The binder covers a largely helical surface of EF-hand calcium binding domain 2 from Percomorphaceae, where aromatic and aliphatic side chains lie among charged ones. Every statement about binding rests on a predicted interface: structures and outcomes are computed, not measured.

Target: MAENTSTAVSDVHKKIKAAFEAFDYQSNSTVDVREIGTIVYSLGCFPSRTELHDFLTEVGEDHTGCVHLDRFLPAMTEVLMENRFPPVSEVTLLQAFEVLDKEKKGYLESEELTKYLTQEASNKIKQKNNK

Starting minibinder: SVLSILRTLANIFSKKPDVERAEIINENDEEPEEEEDVTRAALIFYYKDGSQLTARLSFSPGSRPPYSMEFEANSPAGFRLPYQILQFLRDLAQ

Modelled complex:
């Protein structure tokens, strides 16, 4: 049982460390917690907001808002080995693109898009949109 | 159309506080006469720290899937936005 399992884990660890280290600006094996979603995405994983929140709770952050590699590595290894957060499917992307392509016509389902515009943000977005 | 999709994404995501500006570049070989004839374009976000993200969208009606989107960034900081864009698209499809 084999060599494939051992080699796969070693390769996974290398990938995780490389992705983490790209954001370890202090070179002290820590990363700002706000970068974890990006790191997880760069490894081919796409958790929902709730899934990412639960993952961050599992890994934990220190009092400075940083995540440590020695906590991140085993948790992220488990995510990759179990394929826990698969990427967004091409069917889903097609559906989203079709919605966006129709938005210019004021389609009746734009309520959902308005919801995202107001969620994303600053109140100024609401005031600006005139199209 | 590829341009209408990218314009909507630009409008939404150029308002993020770390984004300075965004632009859309037609990448068809030449001279499409109509906007709906554009089948390849790039949306470029310029961050205040000098980094940038490029999102390229292609439409090939005979292909499955007919749309293809690719991201390229010139620094690790630029890859934060693709995650946000993909999360938005996933939520929109539901």
């Amino acid at each position: 049982m084999a060599e494939n399992t051992s080699t796969a884990v070693s390769d996974v660890h290398k990938k995780i460390k490389a992705a983490f280290e790209a954001f370890d600006y202090q070179s002290n094996s820590t990363v700002d917690v706000r970068e974890i979603g990006t790191i997880v995405y760069s490894l081919g994983c796409f958790p929902s907001r709730t899934e990412l929140h639960d993952f961050l709770t599992e890994v934990g952050e220190d009092h400075t808002g940083c995540v440590h590699l020695d906590r991140f590595l085993p948790a992220m290894t488990e995510v990759l080995m179990e394929n826990r957060f698969p990427p967004v499917s091409e069917v889903t992307l097609l559906q989203a693109f079709e919605v966006l392509d129709k938005e210019k016509k004021g389609y009746l389902e734009s309520e959902e898009l308005t919801k995202y515009l107001t969620q994303e943000a600053s109140n100024k977005i609401k005031q600006k949109n005139n199209k | 159309s590829v341009l209408s999709i990218l314009r909507t994404l630009a409008n939404i995501f150029s308002k993020k506080p770390d984004v300075e500006r965004a632009e859309i570049i037609n990448e068809n070989d030449e001279e499409p006469e109509e906007e709906e004839d554009v089948t390849r374009a790039a949306l470029i976000f310029y961050y205040k720290d000098g980094s940038q993200l490029t999102a390229r969208l292609s439409f090939s009606p005979g292909s499955r899937p007919p749309y293809s989107m690719e991201f390229e960034a010139n620094s690790p900081a630029g890859f934060r936005l693709p995650y946000q864009i993909l999360q938005f698209l996933r939520d929109l499809a539901q």

The binder's second helix runs from target Phe23 and Glu35, past Tyr41 and Phe46, to Ala96, Phe97 and Leu100. Its first helix and two strands also reach that last patch. Each variant is made from the reference, the best design so far, and all swaps are in the binder.

Swapping leucine 57 to methionine and leucine 86 to phenylalanine greatly impairs predicted binding. Strand residue 57 still meets target Phe97, and second-helix residue 86 still meets target Tyr41 and Phe46. Binder Pro82 and Tyr83 lose contacts, however, suggesting that the ring disturbs its neighbours in this background.

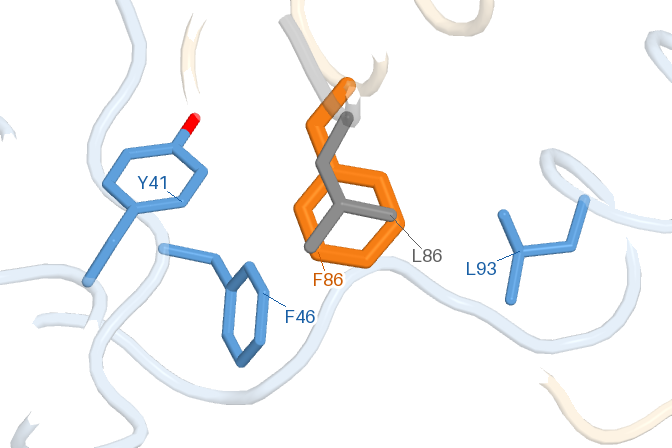
Leucine 86 to phenylalanine, with the old side chain gray, the new one orange, and target Tyr41, Phe46 and Leu93 blue. Dashes in these pictures mark polar contacts in a single prediction; the discussion ignores those that don't recur across predictions.

The variant with aspartate 18 to glutamate and leucine 57 to methionine is predicted to bind less strongly than the reference. Loop residue 18 makes no lasting contact either way, and Met57 keeps target Phe97. The binder shifts, trading several contacts, with no clear cause in either swap.

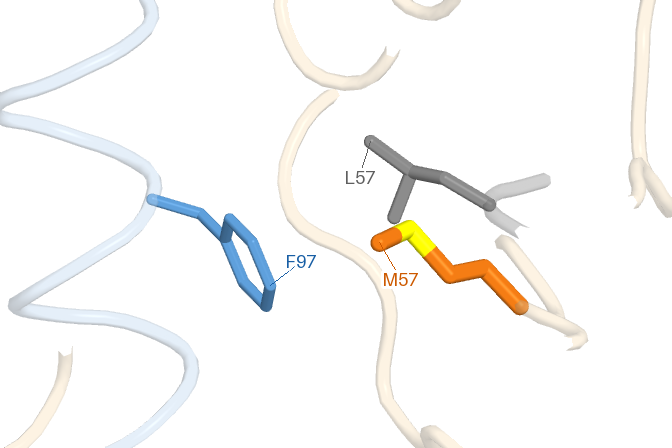
Leucine 57 to methionine, beside target Phe97.

Together, leucine 57 to methionine, leucine 86 to phenylalanine and leucine 89 to phenylalanine make a far poorer predicted binder. Leu89, in the second helix, normally rests against target Leu93, Ala96 and Phe97. The variant cannot be placed reliably, so its contacts are unknown.

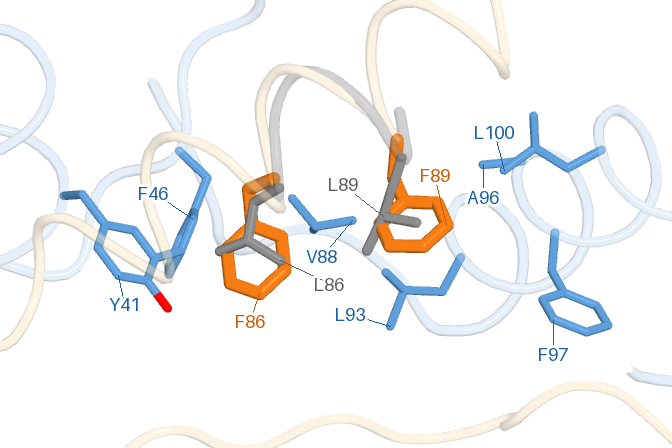
Leucines 86 and 89 to phenylalanine, with target Tyr41, Phe46, Leu93 and Phe97.

When serine 4 to tyrosine, phenylalanine 79 to tyrosine and leucine 89 to phenylalanine are introduced, modelled binding declines. First-helix residue 4 trades its hydrogen bond to target Asp101 for contacts with Leu100 and Lys104, while residues 79 and 89 keep their partners. The binder moves, and its Ile5, Leu9 and Met69 lose packing, which may explain the decline.

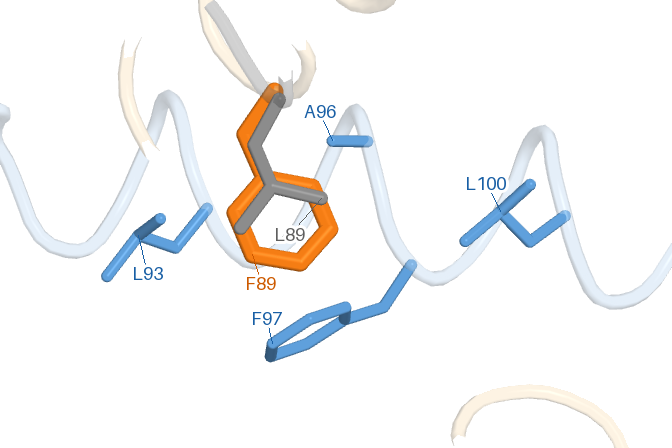
Leucine 89 to phenylalanine, among target Leu93, Ala96, Phe97 and Leu100.

With isoleucine 5 to valine, phenylalanine 71 to leucine and leucine 86 to tryptophan, the binder is expected to associate far less readily. No dependable placement emerges. Valine shortens a side chain that lies on target Phe97 and Leu100, while the other swaps alter bulk near target Tyr41; their effects cannot be separated.

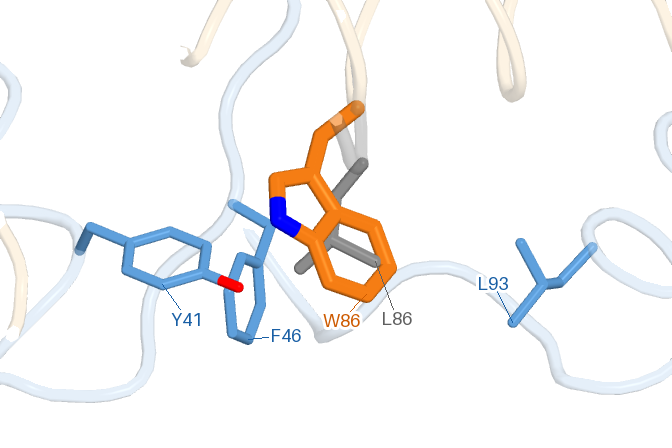
Leucine 86 to tryptophan, near target Tyr41, Phe46 and Leu93.

If serine 14 to glutamate and proline 82 to glutamate are introduced, predicted binding improves, and this variant becomes the reference. Glu82 keeps proline's packing against target Tyr41 and adds a hydrogen bond that proline's side chain cannot make. Residue 14 has no regular partner, so Glu82 is the likelier contributor, though it is not tested alone. The binder also resettles, bringing its Phe79 onto target Ser42.

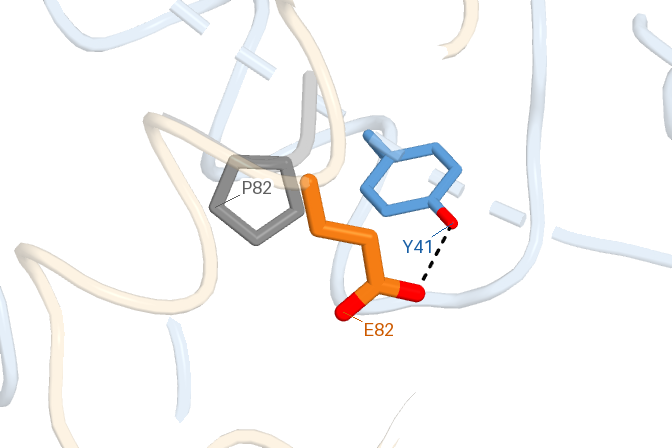
Proline 82 to glutamate, beside target Tyr41.

On this reference, leucine 57 to methionine, leucine 86 to phenylalanine and leucine 89 to phenylalanine give improved computed binding and are carried forward. Met57 stays on target Phe97, while the larger rings extend the hydrophobic packing: Phe86 adds target Leu93, and Phe89 adds target Leu100. The same swaps fare badly in the starting design, so the glutamates change their effect, perhaps by seating the helix differently.

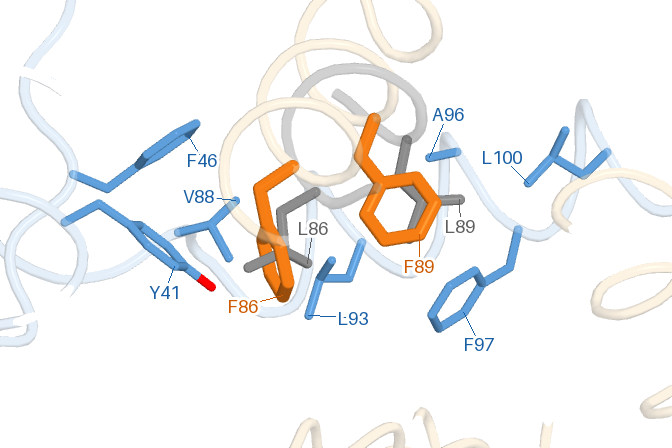
Leucines 86 and 89 to phenylalanine, with target Tyr41, Phe46, Leu93 and Leu100.

The variant with tyrosine 47 to phenylalanine, glutamine 52 to arginine and phenylalanine 59 to tyrosine is predicted to bind more strongly and becomes the reference. None of these strand positions consistently touches the target, before or after, so contacts do not explain the gain.

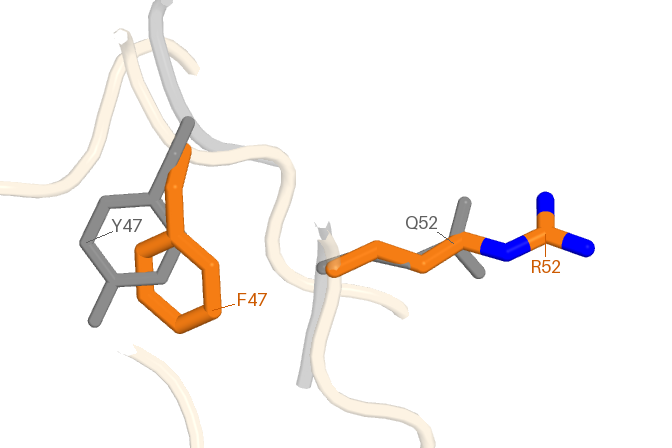
Tyrosine 47 to phenylalanine and glutamine 52 to arginine, with no target residue near enough to draw.

Relative to the reference, phenylalanine 13 to methionine and arginine 80 to leucine make a much poorer predicted binder. Residue 13 loses only a glancing contact with target Tyr116. The likelier cost is Arg80's salt bridge to target Glu35, which uncharged leucine cannot replace.

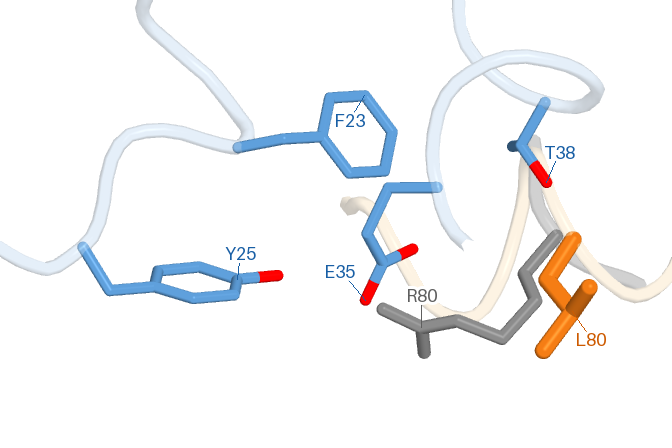
Arginine 80 to leucine, near target Phe23, Tyr25, Glu35 and Thr38.

When asparagine 11 to tyrosine, glutamate 82 to aspartate and leucine 92 to tyrosine are introduced, modelled binding falls sharply, and the binder's position becomes uncertain. Asn11 has no stable contact to lose. Aspartate may fall short of target Tyr41, and tyrosine may crowd Leu92's place against target Ala96 and Leu100.

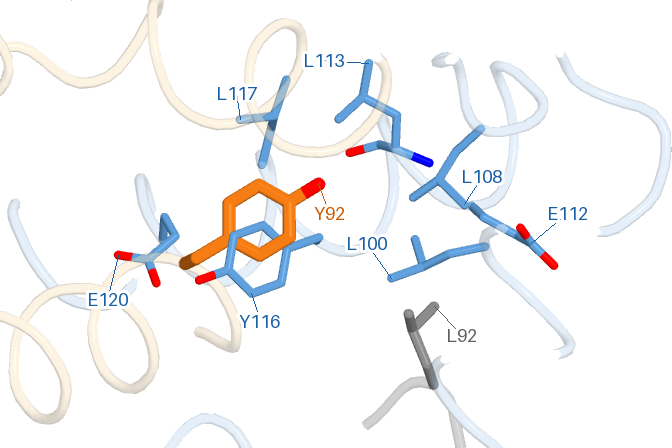
Leucine 92 to tyrosine, overlaid on the reference pose near target Leu100, Leu113 and Tyr116.

With arginine 80 to serine, glutamine 84 to arginine and arginine 90 to glutamine, the binder is expected to associate much less readily. The bridge to target Glu35 again disappears, and residue 84 remains unengaged. Gln90 removes a positive charge near target Arg49 but gives up packing on target Phe46 and a hydrogen bond to the Pro47 backbone.

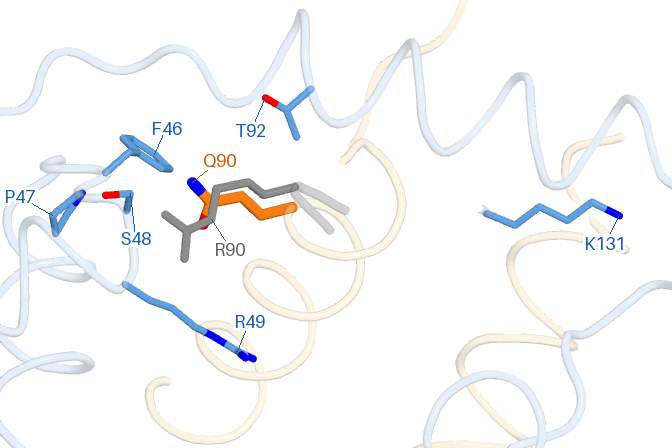
Arginine 90 to glutamine, near target Phe46, Pro47 and Arg49.

If isoleucine 12 to asparagine, methionine 57 to isoleucine and phenylalanine 79 to leucine are introduced, predicted binding stays about the same, and the reference stands. Residue 12 stops grazing target Tyr116, and residue 57 leaves target Phe97. In the shifted complex, Leu79 keeps target Ser42 and adds Phe23, possibly compensating.

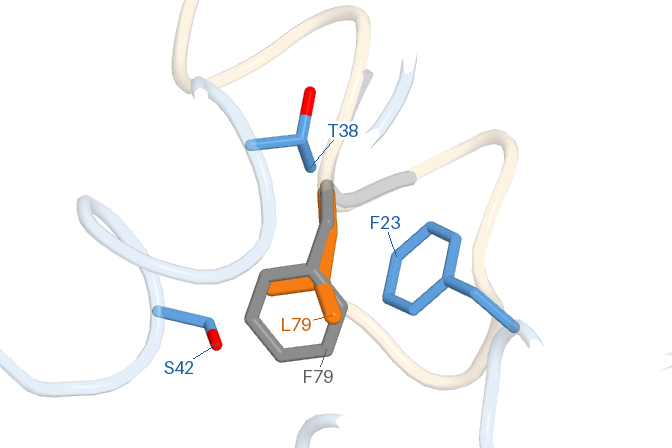
Phenylalanine 79 to leucine near target Phe23, Thr38 and Ser42, with the reference overlaid on the new pose.

Swapping arginine 64 to leucine and glutamate 82 to aspartate severely impairs computed binding and leaves no trustworthy complex. Loop residue Arg64 only brushes target Glu90, whereas Glu82 hydrogen-bonds to target Tyr41. Both Asp82 variants fare badly, suggesting that glutamate's length matters, although neither isolates it.

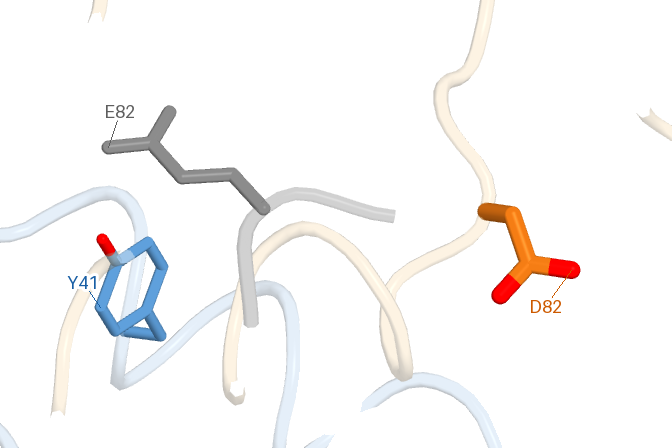
Glutamate 82 to aspartate, overlaid on the reference pose beside target Tyr41.

The variant with phenylalanine 86 to tyrosine and alanine 93 to leucine is predicted to bind less strongly. Tyr86 keeps the same partners, but its hydroxyl may suit their nonpolar surface poorly. Binder Leu93 gains target Gln95 and Ala96, while binder Leu92 loses that alanine and Thr8 leaves target Leu100.

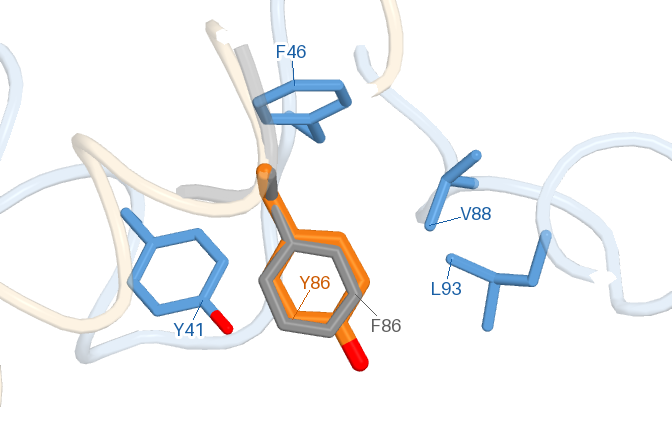
Phenylalanine 86 to tyrosine, among target Tyr41, Phe46, Val88 and Leu93.

Relative to the reference, isoleucine 12 to valine, phenylalanine 79 to tryptophan and phenylalanine 89 to leucine make a poorer predicted binder. Residue 12 loses its faint contact, and residue 79 moves from target Ser42 to Phe23. The smaller Leu89 no longer reaches target Leu100, a plausible part of the cost.

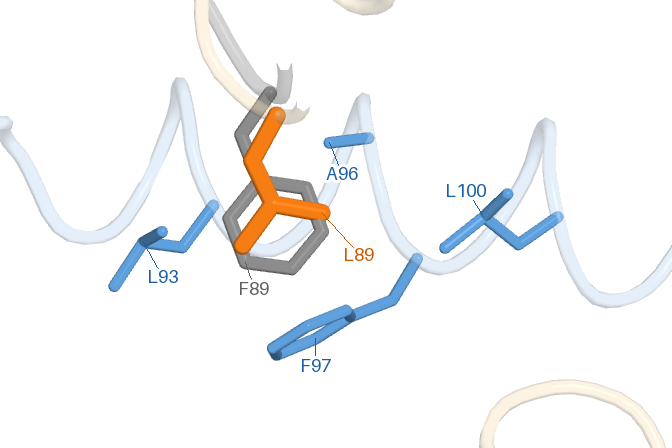
Phenylalanine 89 to leucine, among target Leu93, Ala96, Phe97 and Leu100.

When arginine 64 to glutamine, proline 76 to valine and tyrosine 83 to phenylalanine are introduced, modelled binding drops steeply. Contacts do not account for this: residue 64 has little to lose, Val76 keeps target Phe23 and adds Ala22, and Phe83 retains tyrosine's partners. Proline's rigidity or tyrosine's hydroxyl may matter.

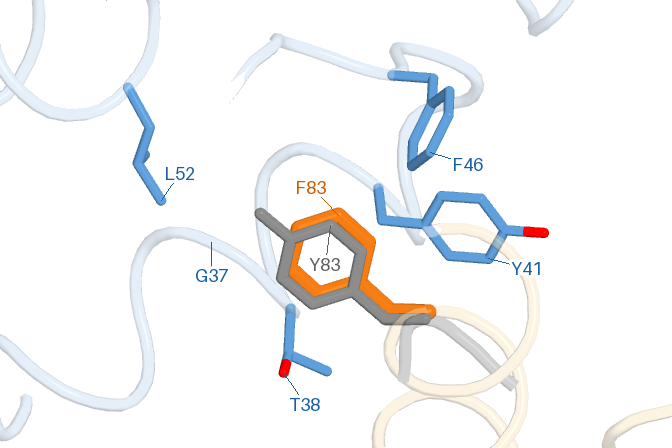
Tyrosine 83 to phenylalanine, near target Gly37, Thr38, Tyr41 and Phe46.

The best design overall carries Glu14, Phe47, Arg52, Met57, Tyr59, Glu82, Phe86 and Phe89. It has a confidently modelled interface and is predicted to bind far better than the start.

Final design: SVLSILRTLANIFEKKPDVERAEIINENDEEPEEEEDVTRAALIFYFKDGSRLTARMSYSPGSRPPYSMEFEANSPAGFRLEYQIFQFFRDLAQ

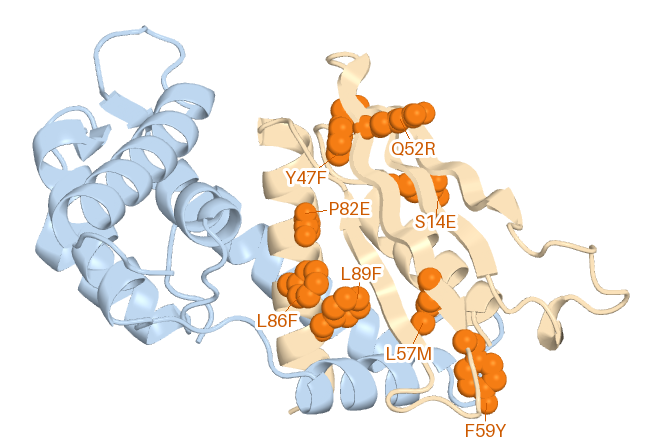
The final complex, with the target pale blue, the binder pale orange and the swapped side chains as orange spheres.

The predictions favor a binder whose second helix carries the interface. They prefer Arg80 for a salt bridge to target Glu35, Glu82 for a hydrogen bond to target Tyr41, and, once Glu14 and Glu82 are present, phenylalanines at 86 and 89 across target Phe46, Leu93, Phe97 and Leu100. They also favor keeping binder Ile5, Pro76, Tyr83, Arg90 and Leu92, along with the strand set Phe47, Arg52 and Tyr59. On the evidence of grouped swaps, the binder features to avoid are an uncharged residue 80, a shorter acid at 82, tyrosine or tryptophan at 86, and tyrosine at 92.